# Fitting a minibinder to the helical face of a TolC family protein

The surface covered by this binder was a long helical stretch near the C-terminus of the target, together with the short loop that ends the chain. Leucines lay at one end, polar and charged residues filled much of the middle, and aliphatic and aromatic side chains lined the far end. The target was a TolC family protein from a Synergistaceae bacterium, possibly just one domain of it, and the binder was a 75-residue miniprotein with two helices.

Target sequence: MNAGDEFFPSGNEEMVLSLMARWTIFDSGEVSAKTKQAKAQARELIHFIEDMKNTVKMEVTQAELNLKSAQSRFDVAERQVAESEEDYRIAVRRYEEQVGTNLDMLDARLALTSSRTEEVDARYDICIAEANLLYSLGY

Starting binder: SDEEIKQIKKYPKFKKSFLAMLIKYREKTKKKIKELEELKKEANEEQREEIEDLLKRKKSRLKSIEKQIEKLEKQ

In silico complex, binder last:
Amino acid sequence: MNAGDEFFPSGNEEMVLSLMARWTIFDSGEVSAKTKQAKAQARELIHFIEDMKNTVKMEVTQAELNLKSAQSRFDVAERQVAESEEDYRIAVRRYEEQVGTNLDMLDARLALTSSRTEEVDARYDICIAEANLLYSLGY
Amino acid sequence: SDEEIKQIKKYPKFKKSFLAMLIKYREKTKKKIKELEELKKEANEEQREEIEDLLKRKKSRLKSIEKQIEKLEKQ
């Protein structure tokens, strides 16, 4: 009888218990049928445990992939900030030299603000992915 | 590696450090929202639409951060 409902999703645990209850019906006078039913229940329990082990492996693998994705997004965001800083510097200079408009400068400022915001998000996404990886390892 | 495992086990207060990082992230996100609100005051109509889209994304991010903080504080 599987009693780990706090550790497993309750829906899956309840379904397993329901199936086991159907299969443990005692046959009057038939020892062979009861033994066969017990063996079938044992095989299903073994498969359930194997599925649980595979689920844990998938969680660690998913956490590793999420970390690599976060690192890649940060690299992209870093380069985007550098481009936006240069564009803003040029727009400010053009405005000061009276060959650009205040609207051009505000557009570049908005792009810089957006890219800096995305860089901050990407940096913290790395930290969150690192924490999630440690959680998946049981820490 | 053995040294890496040893380092992980030396951080039994990992949850507290993670919570502190999320709190910093929350405050930075709040600051960026304020910066976008100020920038909106200088914007024309087209630029305001772009800023409003950014604000929506940042406020959604803030909600996500606050949910993570709440979960950690409930433990």

All structures and binding effects described here were computed, and none were measured. Each variant was made from the best design so far, called the template, and compared with it. Mutations always refer to the binder.

## 1. M21R

M21, in the binder's first helix, rested against the target's Y124 and C127. Arginine here was predicted to weaken binding sharply, and the variant had no reliable bound pose. Both side chains are long and flexible, but arginine ends in a charge, which probably suited this largely nonpolar patch poorly.

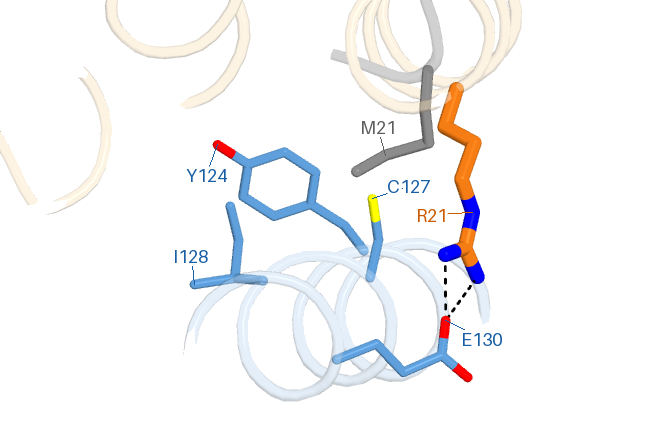
M21R near the target's Y124, C127, I128 and E130, with the old side chain in gray, the new one in orange and target residues in blue. Only one of the repeated predictions is pictured each time, with dashes for its possible hydrogen bonds; only those that persist from model to model count as bonds in the text.

## 2. F18I

One turn earlier, F18 packed against the target's I128 and A131. Predicted affinity fell steeply with isoleucine, leaving no convincing model of the complex. Being hydrophobic was apparently not enough: a shorter, β-branched side chain may fail to cover the surface that a flat ring reaches.

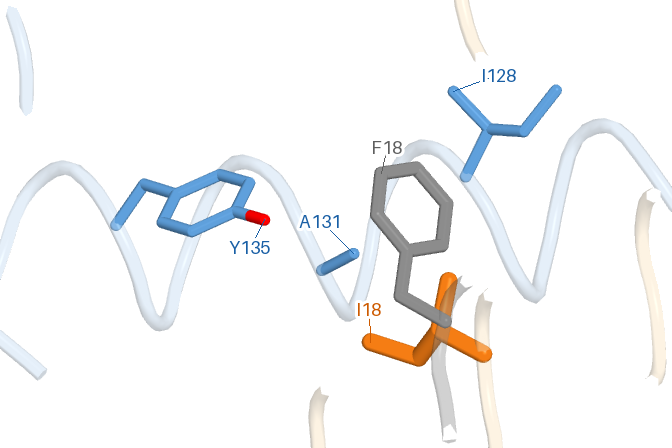
F18I, overlaid on the earlier pose, beside the target's I128, A131 and Y135.

## 3. Y25F/A43G

Y25, also in the first helix, hydrogen-bonded to the target's D121 and lay against D121 and Y124. A43, in the loop between the helices, made no lasting target contact. Predicted binding was far weaker for the pair, with no dependable pose. Phenylalanine lacks the hydroxyl for that bond and glycine may have loosened the loop, but the effects could not be separated.

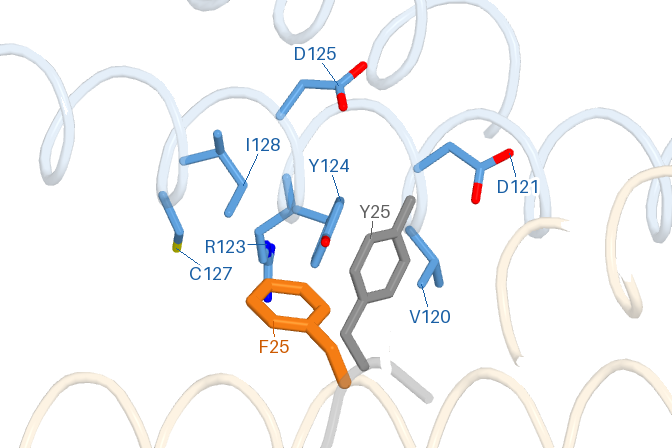
Y25F with the target's V120, D121, R123, Y124 and C127.

## 4. Y25F/L39I

This variant again removed the hydroxyl that Y25 offered the target's D121, and also changed L39, which leaned on the target's R109 late in the first helix. The combination was predicted to diminish binding greatly, and its placement was uncertain. Isoleucine branches closer to the backbone than leucine and may have fitted the helix less well, though either mutation could have contributed.

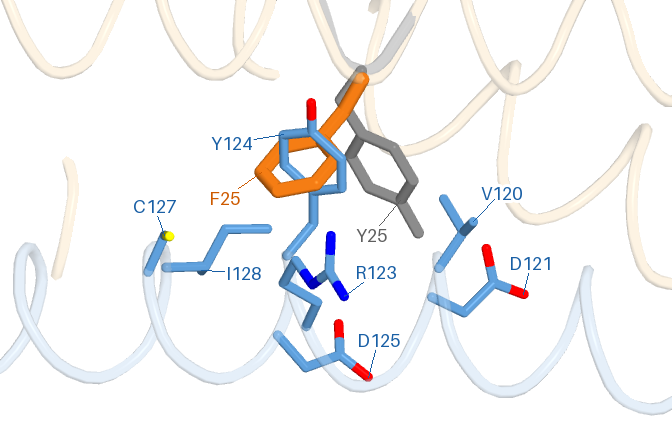
Y25F, superimposed on the earlier pose, near the target's D121, Y124 and C127.

## 5. Y11F

Y11, in the binder's N-terminal loop region, touched the target's Y139. Predicted affinity was essentially unchanged by phenylalanine, so the starting design remained the template. F11 met the same residue, suggesting that this contact did not need the hydroxyl.

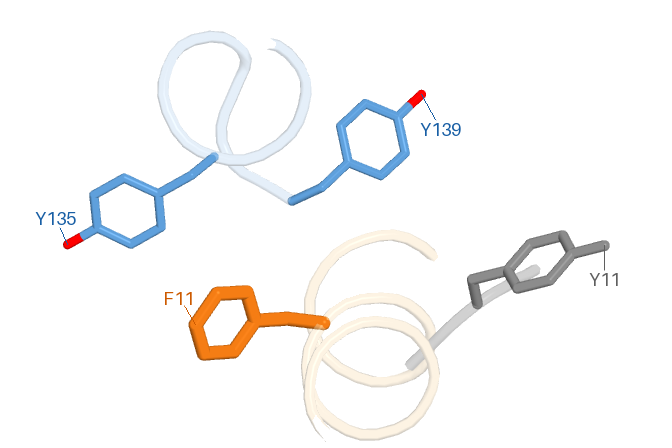
Y11F beside the target's Y135 and Y139, with the old binder overlaid on the new pose.

## 6. Y25Q

Here glutamine alone replaced Y25, the residue that contacted the target's D121 and Y124. The mutation was predicted to weaken binding severely, and no trustworthy pose emerged. Glutamine can still donate a hydrogen bond, so the loss of the broad aromatic surface was a likely cause.

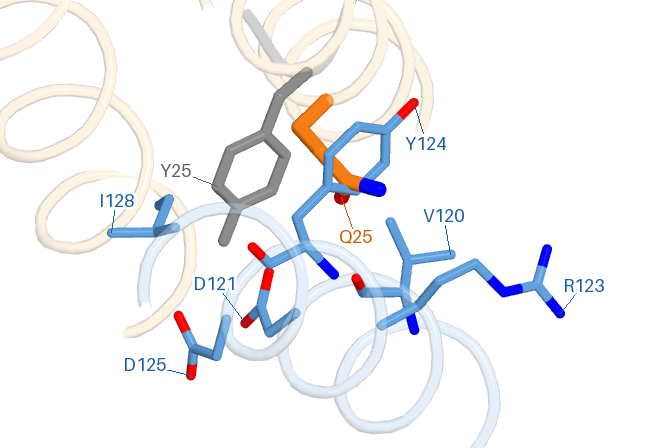
Y25Q, laid onto the earlier pose, among the target's V120, D121, R123 and Y124.

## 7. Y25F/K28L

Y25 and K28, a turn apart, both touched the target's Y124, with Y25 also bonded to D121. Changing them together left predicted binding about the same, and the variant was not kept.

The binder nevertheless shifted. F25 settled against the target's V120, R123, Y124 and C127, while L28 reached V120. The binder's R61 and I65 picked up Y124, as M21 lost it and L22 left I128. The new packing may have roughly offset the lost contacts, including the hydrogen bond.

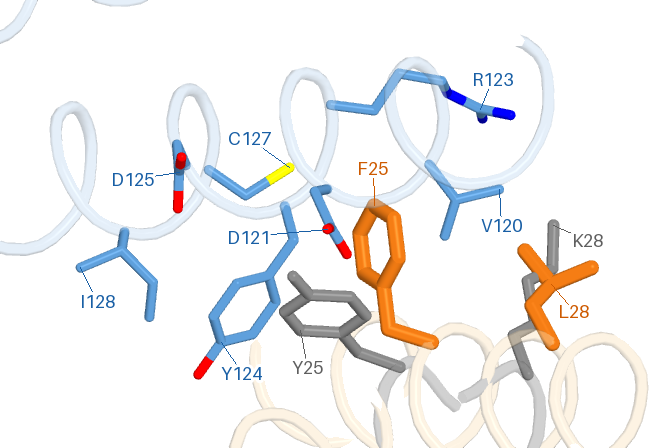
Y25F/K28L with the target's V120, D121, R123, Y124 and C127.

## 8. K58Y/R61K

In the second helix, K58 lay on the target's T117 and formed a salt bridge with D121. R61 packed on D121 and paired with both D121 and D125. Predicted affinity dropped heavily with the double mutation, and the complex could not be modelled with confidence. Tyrosine removes a positive charge, and lysine spans neighboring carboxylates less readily than arginine, so either could have disturbed the pairing with this acidic patch.

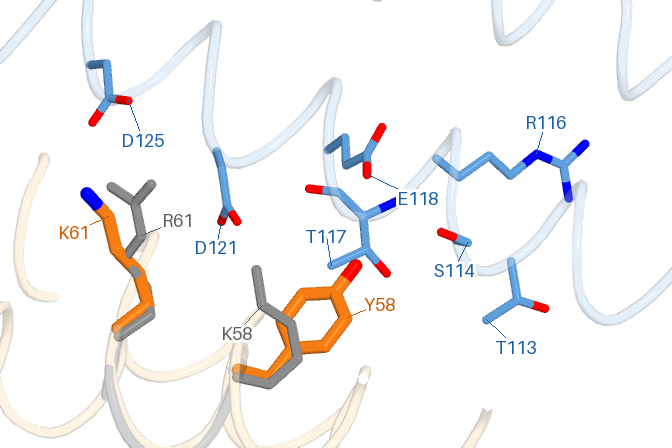
K58Y/R61K, overlaid on the earlier pose, facing the target's T117, E118, D121 and D125.

## 9. Y25F/K32L

The change at Y25, with its contacts to the target's D121 and Y124, was now paired with one at K32, which only grazed the target's T117 from the first helix. This pair was predicted to strengthen binding, and it became the template.

The pose shifted, with F25 on the target's V120, R123, Y124 and C127, and L32 on R116, T117 and V120. The binder's R61 and I65 gained Y124, while M21 lost it and F18 and L22 let go of I128. The two new side chains plausibly formed a continuous nonpolar surface around V120. Given its earlier results, Y25F seemed to depend on its partner mutation, and neither change was tested alone.

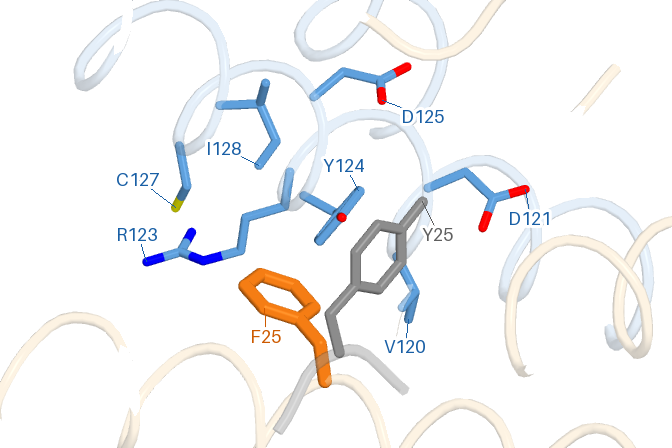
Y25F among the target's V120, D121, R123, Y124 and C127.

## 10. L32R/R61I

In the new template, L32 covered the target's R116, T117 and V120. R61 packed on D121 and Y124 and held its salt bridges to D121 and D125. With both replaced, predicted binding was much weaker and no credible pose remained. Arginine at 32 would bring a like charge toward the target's R116, while isoleucine at 61 cannot form salt bridges. Either could account for the loss.

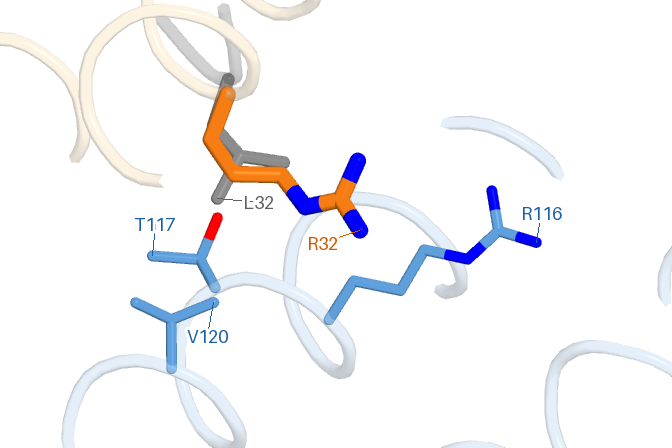
L32R next to the target's R116, T117 and V120.

## 11. E50W

E50, early in the second helix, rested on the target's L110. Tryptophan made little difference to predicted affinity and was not adopted. W50 touched L110 and S114. Elsewhere, the binder's M21 and K28 reached the target's W23 and F26, respectively, and K58 paired with the target's E118. These contacts did not explain why no gain followed.

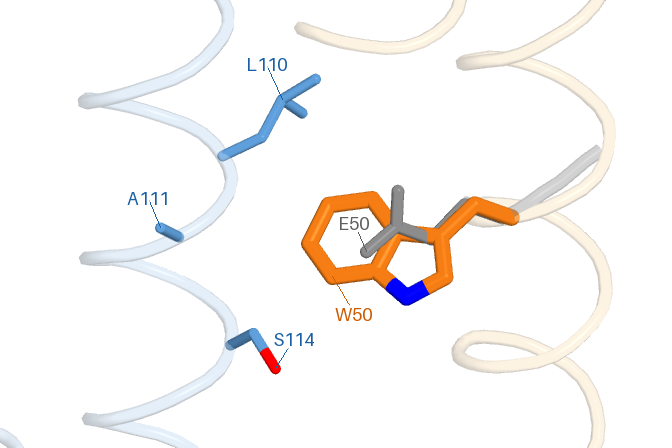
E50W by the target's L110, A111 and S114, with the old binder laid onto the new pose.

## 12. F14L

F14, near the start of the first helix, packed against the target's L134. Leucine was predicted to diminish binding. It only brushed L134, and the binder moved, bringing its E4, Q7 and F18 against the target's N132, Y135 and I128, respectively. The smaller side chain probably lacked the reach to hold this end in place.

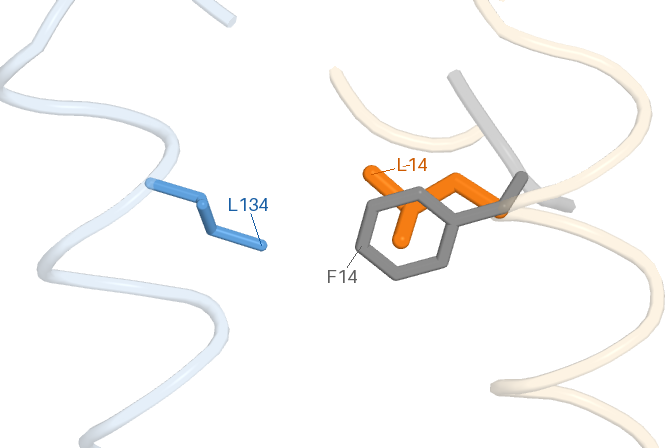
F14L beside the target's L134.

## 13. I8L

I8, in the N-terminal loop region, made only glancing contact with the target's A131 in this template. Predicted affinity fell when it became leucine. L8 was just as marginal a contact, while the binder's Q7 gained the target's Y135 and F18 regained I128. The contacts offered no clear reason for the decline.

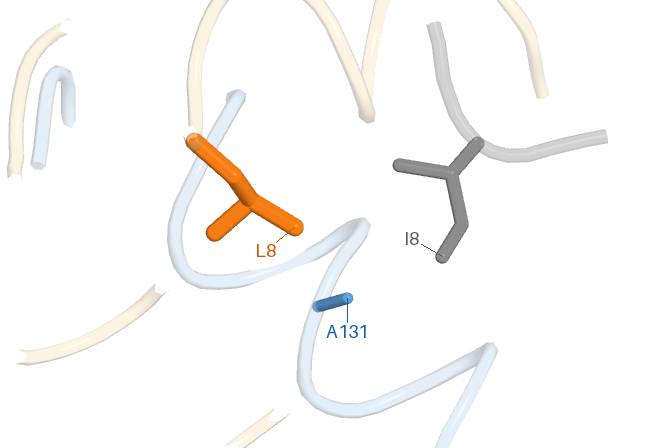
I8L near the target's A131, with the old binder superimposed on the new pose.

## 14. F25N/I51T

F25 sat against the target's V120, R123, Y124 and C127, and I51, in the second helix, against L110. These smaller, polar replacements were predicted to weaken binding drastically. In a shifted pose, N25 hydrogen-bonded to the backbone of V120 and T51 scarcely reached L110. The new bond was probably poor compensation for the packing lost at the two sites.

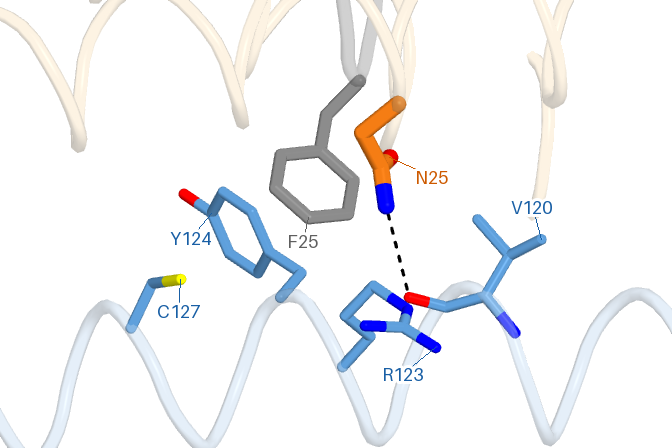
F25N with the target's V120, R123, Y124 and C127.

## 15. E42Q

E42, at the end of the first helix, had paired with the target's R109 in the starting design but now lay against L106. Predicted binding held steady with glutamine, and the template stayed as it was. Q42 kept the L106 contact, so the charge appeared dispensable in this pose.

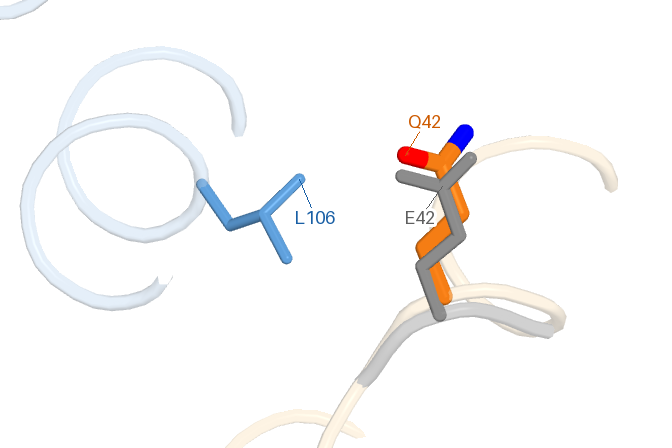
E42Q next to the target's L106.

## 16. Q68N

Q68, late in the second helix, hydrogen-bonded to the target's Y124. Shortening it to asparagine was predicted to boost binding, and the mutation joined Y25F/K32L in the template. N68 kept the bond, and the binder's R61 added one to the backbone of the target's D121. A shorter amide has less flexibility to lose on binding and may have let the helix sit closer, though the contact changes were subtle.

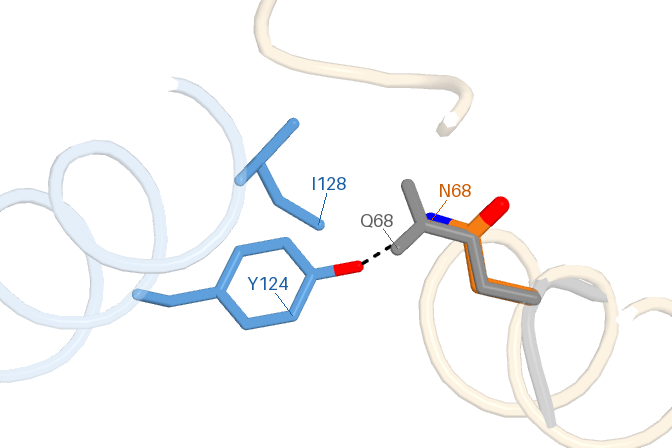
Q68N by the target's Y124 and I128, with the old binder overlaid on the new pose.

## 17. E4Q/L54Y

E4, near the binder's N-terminus, just skimmed the target's N132, while L54 in the second helix packed on S114. Predicted affinity fell a long way for this pair.

Q4 hydrogen-bonded to N132 and Y54 stayed on S114. However, the binder's F18 traded the target's C127 and A131 for I128, and E35 lost its hydrogen bond to the target's T113, although K28 gained V120. The bulkier tyrosine may have unsettled the fit along the helix, but its effect was not isolated.

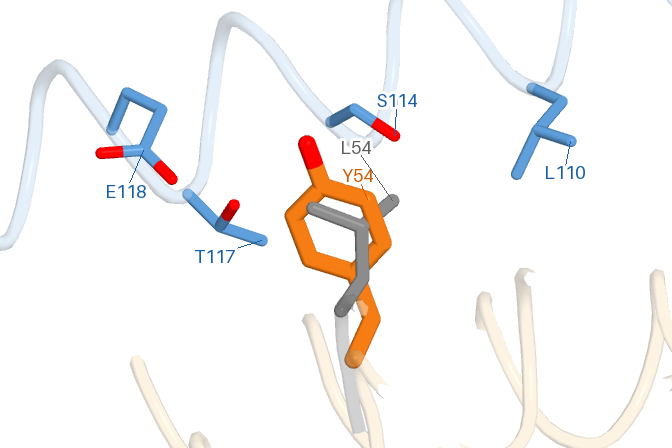
L54Y among the target's L110, S114, T117 and E118.

## 18. K6H/E42W

K6, in the N-terminal loop region, made a backbone hydrogen bond with the target's N132 and lay against Y135. E42 touched the target's L106. The two mutations left predicted binding roughly level and were not carried forward. H6 packed on N132 and Y135 without the hydrogen bond, and W42 hardly met L106. Both sites may be tolerant, or opposing effects may have cancelled.

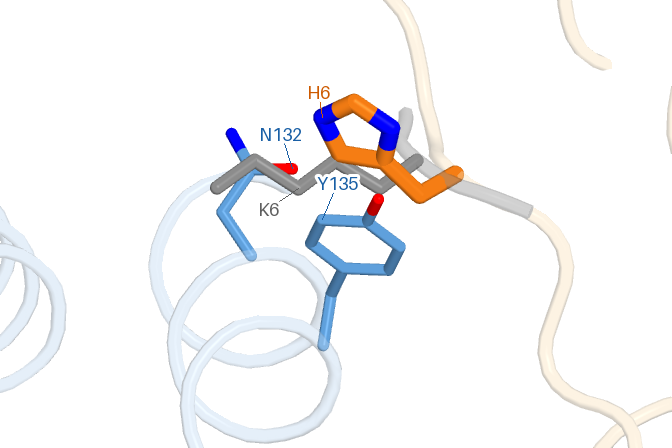
K6H near the target's N132 and Y135, with the old binder laid onto the new pose.

## What this target wants from a binder

The best design was variant 16, carrying Y25F/K32L/Q68N. Its predicted binding was far stronger than that of the starting design, and its interface was modelled with confidence.

Final binder: SDEEIKQIKKYPKFKKSFLAMLIKFREKTKKLIKELEELKKEANEEQREEIEDLLKRKKSRLKSIEKNIEKLEKQ

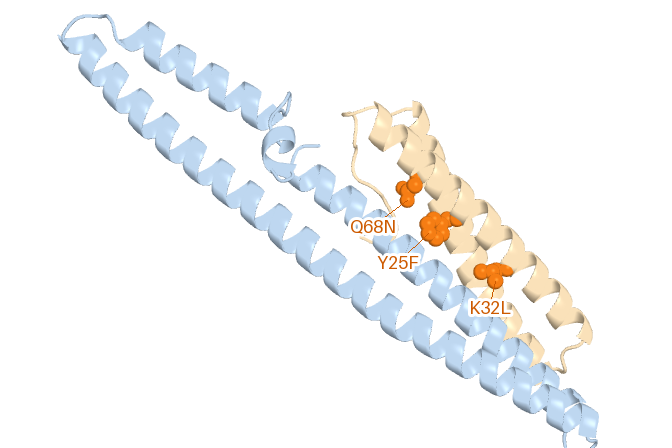
The final complex, with the target in pale blue, the binder in pale orange and the side chains that differ from the start as orange spheres.

The predictions favored a nonpolar stripe along the binder's first helix. That meant phenylalanines at 14 and 18 over the target's L134, A131 and C127, methionine at 21 on C127, and F25 together with L32 around the target's V120. Toward the other end, the binder's L39 and I51 covered the target's L110, and L54 met S114, though these three were only changed in double mutants.

On the second helix, the favored design kept K58 and R61 opposite the target's acidic D121 and D125, and both variants that altered this pairing fared badly. The target's Y124 was a hub, packed by the binder's L22, F25, R61 and I65 and hydrogen-bonded by N68, where the shorter amide was preferred.

The predictions argued against a positive charge at 21, a polar amide at 25, aliphatic replacements for F14 or F18, and leucine at 8. Y25F paid off only alongside K32L. Binder positions 6, 11, 42 and 50 accepted the changes tried without a predicted gain, so extra bulk or extra contacts were not enough on their own.